Mutational analysis of a minibinder against a Euzebya response regulator

A tryptophan in a loop is the most distinctive residue of this site on a putative two-component system response regulator from Euzebya. Beside it lies a helical surface of aliphatic side chains, with charged residues at the margins. A minibinder of 77 residues was mutated against this site in successive rounds, each variant being compared with the best design so far, called the parent. All structures and binding effects described here were predicted by computation, and none was measured.

Target sequence, possibly a single domain of the protein: MTAIAPRRTRPSHDRTPSAAIRVAVTDTPVAIRRQLEECVGRMDGIALVDQRATTSPGGADLVILDVDARDEQLSRLRALSRTTRVVALVDPHAPGVVVRAVHAGAVGCLARGRVDADELVRAVHEVVAGGSWVSPSVAPTLLELIRTGVPDTVEPARPDSMTDREAEILSLIARGMSNTAIAGLLVISEKTVKNHINRAYAKLGVESREQAIATWTGAVPDEVAVAA

Starting binder: SPRKEEAMRSIRRVLRRPKDLGPSTIRKLKRYVARVEGLSDESVSTILEAADHLETFPLSVTRRRMLANIILNELEK

In the starting model, the binder's helix 4 made much of the interface. Its M66, L67 and I70 lay against hydrophobic target residues, while R65, N69 and N73 hydrogen-bonded to the target backbone around the tryptophan, W133. Helix 3 and the following loop covered target L143, I146 and R147, and binder R16 formed a salt bridge with target E126. Mutations below always refer to the binder.

Round 1. P58N had a strongly negative predicted effect. P58 sat in the loop between helices 3 and 4 and had no persistent contact with the target, yet the variant could not be placed with confidence. Proline restricts the backbone, so it may have helped to position the neighbouring loop residues that did reach the target.

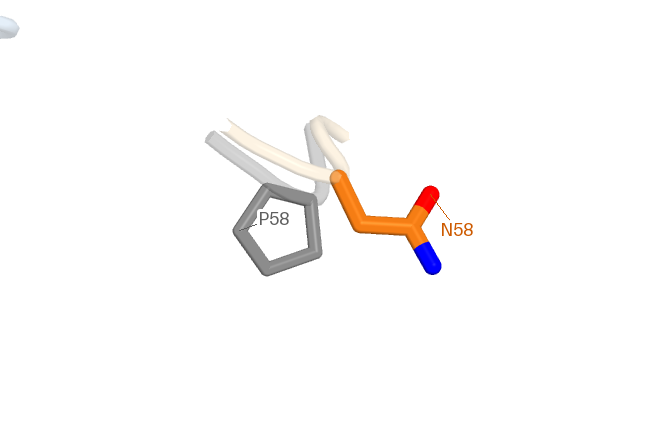
P58N, with no target residue near enough to draw; close-ups show the old side chain in gray, the new one in orange and target residues in blue. Each close-up shows one of several predicted models, with close polar atoms joined by dashes; the description keeps to bonds found in a majority of the models.

Round 2. E49Q and L59N were introduced together, with a predicted effect that was large and negative. In helix 3, E49 had rested on target L143 and formed a salt bridge with R147, while L59 in the loop had only grazed I146. No reliable binding mode emerged. Glutamine removes the charge needed for the salt bridge, and asparagine brings a polar group near a hydrophobic residue, but their contributions could not be separated.

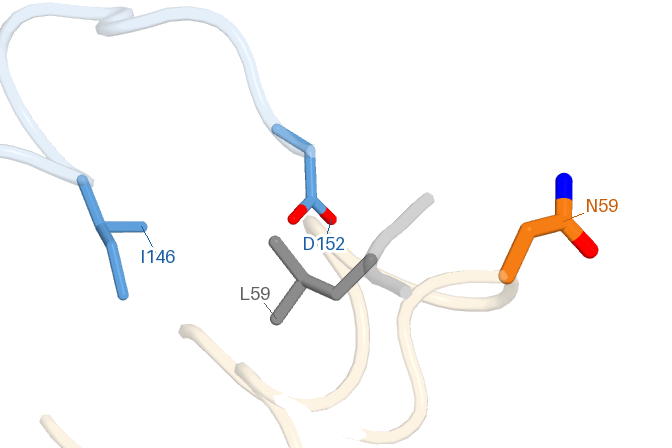
L59N with target I146 and D152.

Round 3. For E49L combined with N69S, the predicted effect was sharply negative, and the position of the binder became uncertain. Leucine cannot pair with target R147 as E49 had. N69, in helix 4, had hydrogen-bonded to the backbone of target S132 and V134 and lain against S132 and W133, an arrangement that the shorter serine would probably struggle to reproduce. Either change could have been responsible.

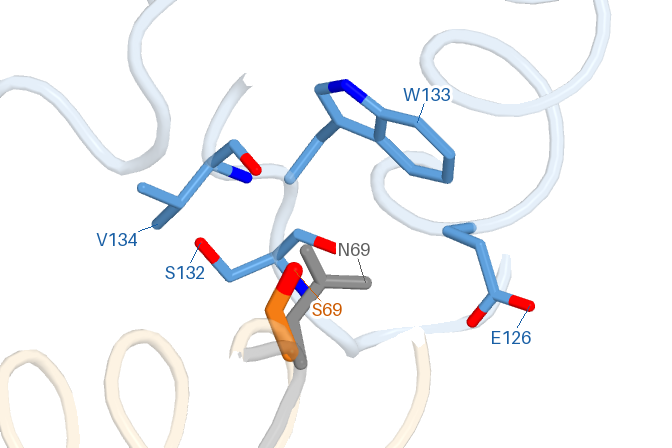
N69S with target E126, S132, W133 and V134.

Round 4. S60T produced a strongly negative predicted effect. S60, in the loop before helix 4, had touched target T153, and the variant gave no dependable model of the complex. Threonine keeps the hydroxyl and adds only a methyl group, though its branching can alter loop conformation. The one original contact did not explain so large a loss.

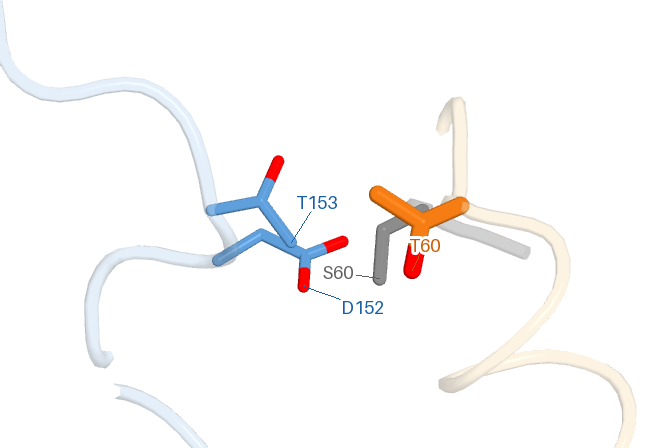
S60T with target D152 and T153.

Round 5. The predicted effect of P18F was heavily negative. P18 lay in the loop after helix 1 without a steady target contact, and with phenylalanine there the binder had no well-defined placement. The contacts offered no explanation.

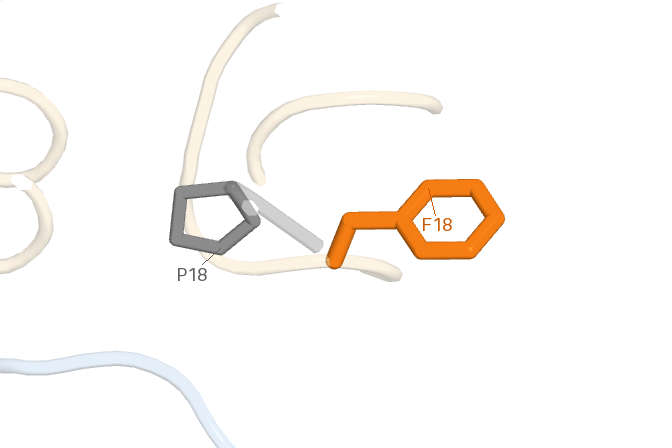
P18F, with no target residue within drawing distance.

Round 6. With I70S, the predicted effect was large and negative, and no credible complex was obtained. I70 had projected from helix 4 onto target V134, A139 and L143. Serine is too small and polar to cover that hydrophobic patch, so the loss of central packing was the likely cause.

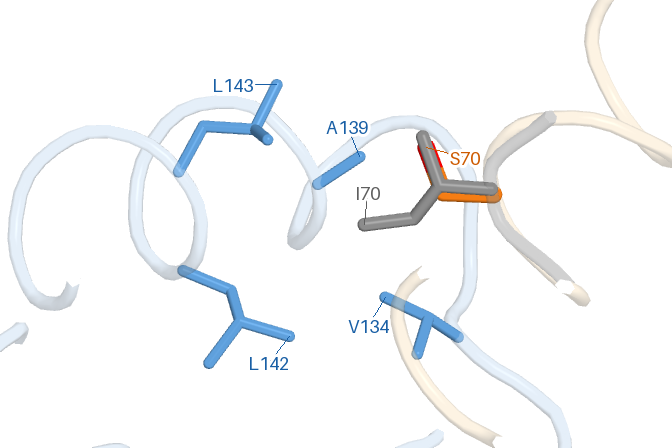
I70S with target V134, A139, L142 and L143.

Round 7. S60N gave a strongly negative predicted effect. The model that had placed S60 against target T153 was replaced by an unreliable one. Asparagine, like threonine, is polar and larger than serine, which suggested that polarity alone was insufficient at this loop position.

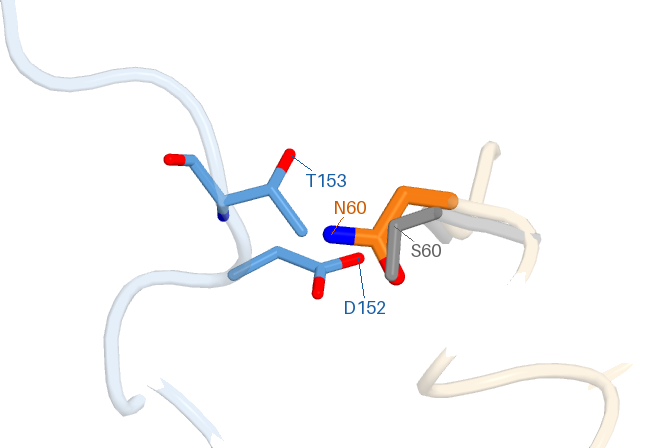
S60N with target D152 and T153.

Round 8. Pairing R16Q with S60A made the predicted effect severely negative, with no trustworthy pose. Glutamine removed the charge with which R16, in helix 1, had engaged target E126, and alanine removed the hydroxyl of S60 beside T153. Every replacement of S60 had now fared poorly, consistent with a loop that preferred serine, although R16Q confounded this case. The starting design remained the parent.

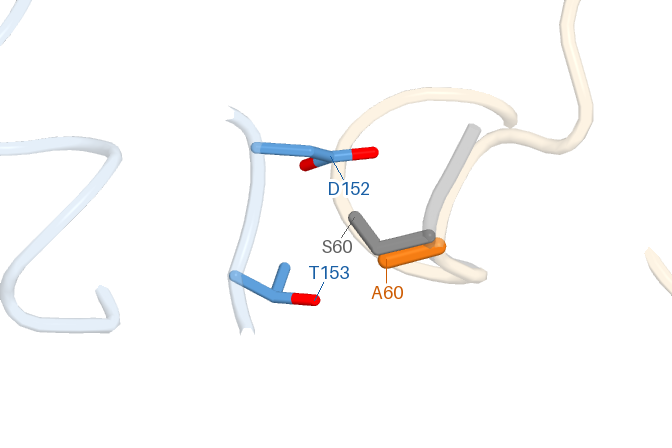
S60A with target D152 and T153.

Round 9. F57K had a positive predicted effect and became the parent. F57, in the loop after helix 3, had packed against target I146, whereas lysine only brushed I146 and R147. Binder H53 also lost its hydrogen bond to the backbone of L143. These sparser contacts did not account for the gain, although a flexible, charged side chain may have suited a partly exposed position better than an aromatic ring.

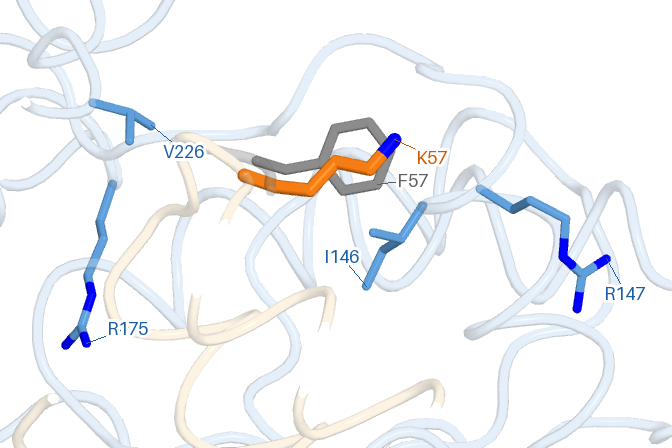
F57K with target I146, R147, R175 and V226.

Round 10. H53L and R63K together yielded a positive predicted effect, and both were carried forward. In helix 3, H53 had contacted target I146 and R147; leucine kept these contacts and added L143, while binder K57 settled against R147. In helix 4, K63 retained the contact with I146 and the salt bridge with D152 that R63 had made, but gave up the contact with L145 and the backbone hydrogen bonds to V150 and P151. Fuller hydrophobic coverage by leucine was a plausible reason for the gain, though neither mutation was tested alone.

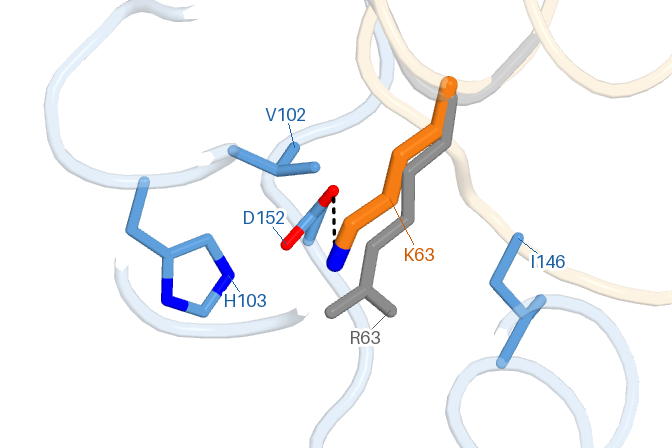
R63K with target V102, H103, I146 and D152.

Round 11. M66Y was rejected, its predicted effect being negative. From helix 4, M66 had packed among target V102, V107, V134 and L142. Tyrosine kept those partners, also reached G108, C109, S132 and W133, and hydrogen-bonded to the backbone of A106 and G108. However, binder R65 lost its hydrogen bond to the backbone of G130. The rigid ring may have fitted less comfortably than flexible methionine, showing that more contacts need not mean a better design.

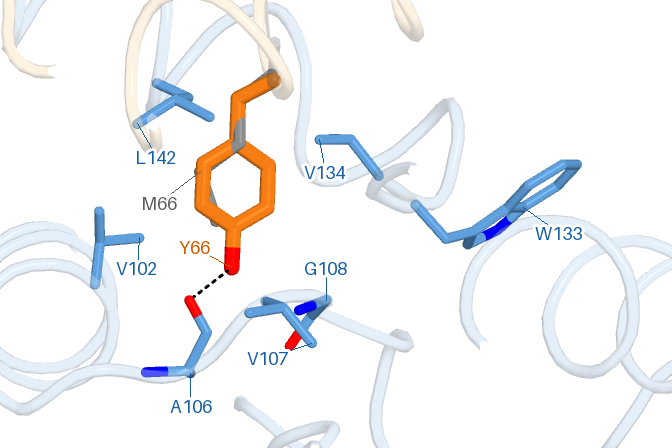
M66Y with target V102, A106, V107, G108, W133, V134 and L142.

Round 12. For L53N the predicted effect was negative, and the parent was kept. Leucine had spanned target L143, I146 and R147, but asparagine touched only I146. The binder shifted, and its K57, S60 and K63 lost their respective contacts with R147, D152 and I146. A short polar amide appeared poorly suited to this surface, supporting the view that hydrophobic bulk at position 53 helped to seat the binder.

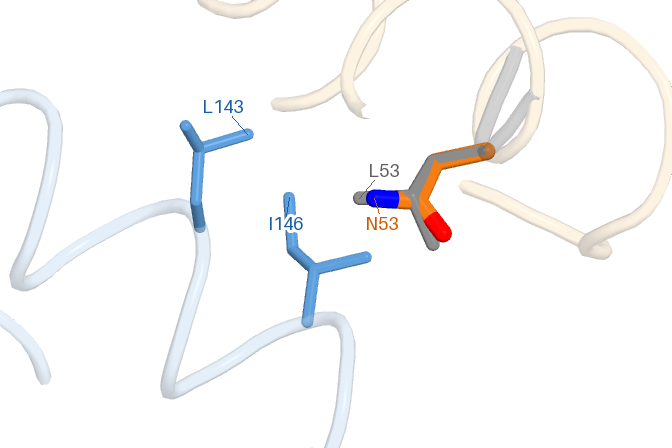
L53N with target L143 and I146.

Round 13. P23D and S24K had an essentially neutral predicted effect and were not retained. Neither of these helix 2 positions contacted the target consistently before or after mutation, which probably explained their tolerance of charge. Binder S60 and K63 lost their packing against target D152 at no evident cost.

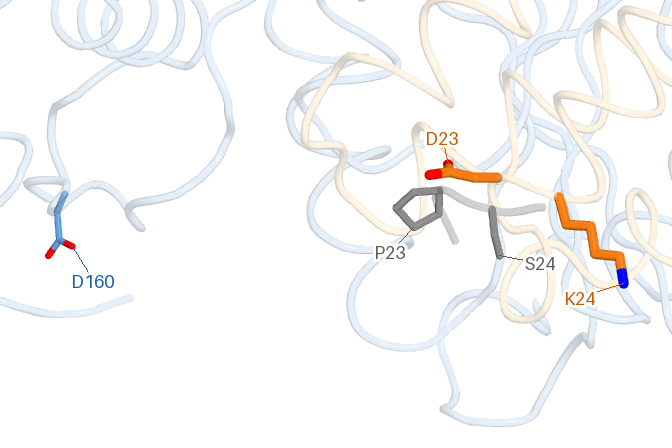
P23D and S24K with target D160.

Round 14. The predicted effect of R65Q was negligible, leaving the parent in place. Glutamine preserved the hydrogen bond from this helix 4 position to the backbone of target G130 and added a contact with G131, while binder S60 lost its contact with D152. A backbone partner carries no formal charge, so a neutral polar residue could apparently serve as well as arginine.

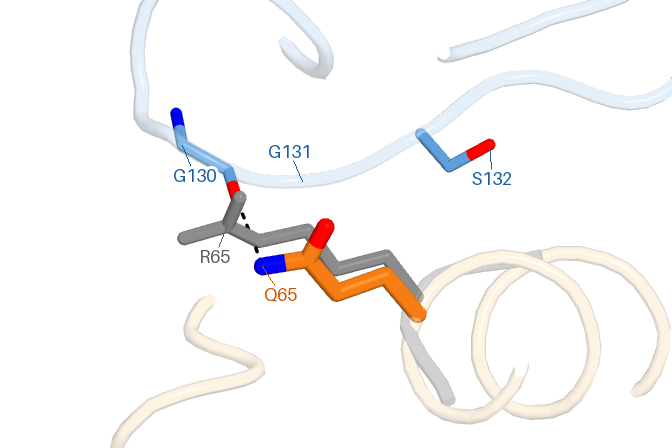
R65Q with target G130, G131 and S132.

Round 15. P18F, tested on the current parent, had a positive predicted effect and was adopted. Neither proline nor phenylalanine made a steady target contact from this loop, but the binder moved. Its R16 lost the salt bridge with target E126, which instead gained a hydrogen bond from S24 and a salt bridge with K28, both in helix 2. The benefit therefore seemed indirect. Since the same mutation had been strongly unfavorable in round 5, its effect appeared to depend on the changes accumulated at positions 53, 57 and 63.

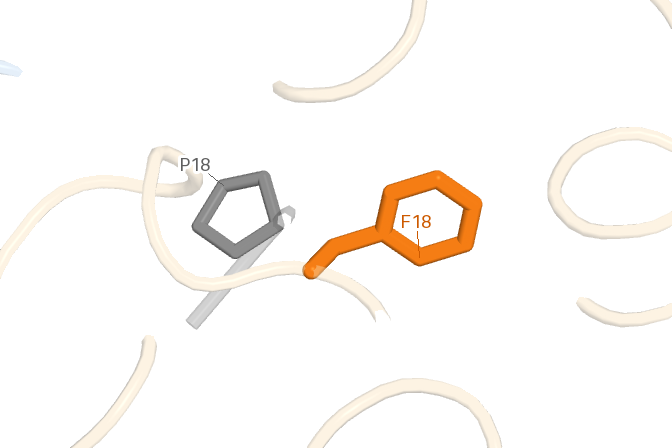
P18F, shown without target residues because none is sufficiently close.

Round 16. R65Q, applied to the new parent, had no appreciable predicted effect and was not kept. Arginine and glutamine alike hydrogen-bonded to the backbone of target G130 and lay against G131, again suggesting that the positive charge was dispensable.

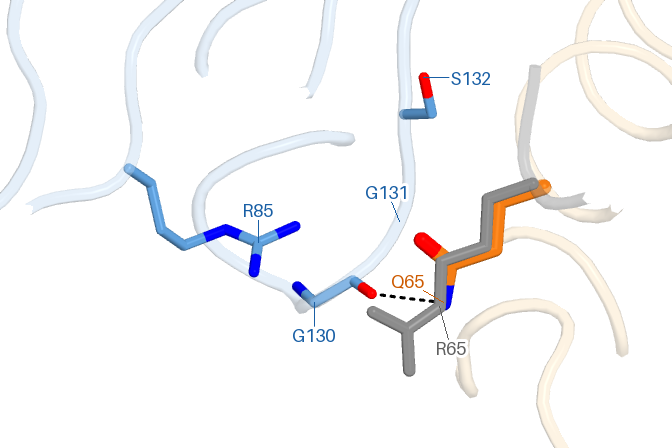
R65Q with target R85, G130, G131 and S132.

The best design was that of round 15, carrying P18F, H53L, F57K and R63K. It was predicted to be far better than the start, and its interface was modelled with confidence.

Final binder: SPRKEEAMRSIRRVLRRFKDLGPSTIRKLKRYVARVEGLSDESVSTILEAADLLETKPLSVTKRRMLANIILNELEK

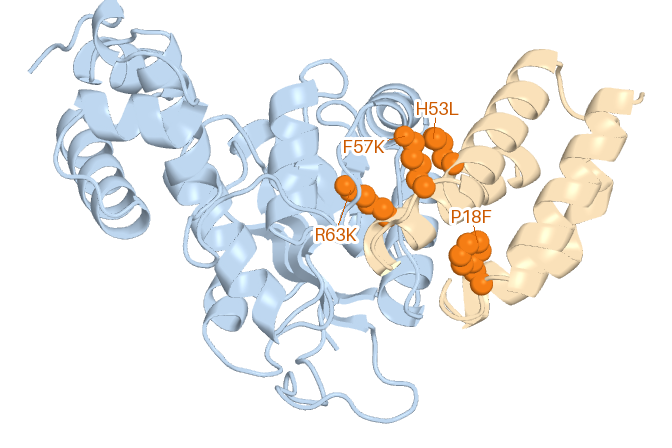
The final complex, with the target in pale blue, the binder in pale orange and the side chains that differ from the start as orange spheres.

Taken together, the predictions favored aliphatic side chains on the target's hydrophobic surface: binder M66 against V102, V107, V134 and L142, I70 against V134, A139 and L143, and L53 against L143, I146 and R147, with L59 and L67 adding cover on I146. Small polar residues at positions 53 and 70, and tyrosine at 66, were disfavored. Around target W133, the preferred model used polar side chains to engage the backbone, with asparagine at binder positions 69 and 73 and either arginine or glutamine at 65.

At the margins, the best model paired binder E49 with target R147 and binder K28 with target E126, and placed lysines at 57 and 63, although the individual value of E49, K28, K63, N69 and N73 was not isolated. The predictions argued against replacing binder P58 or S60, at least in the starting sequence, and favored F18 only once the other retained mutations were in place.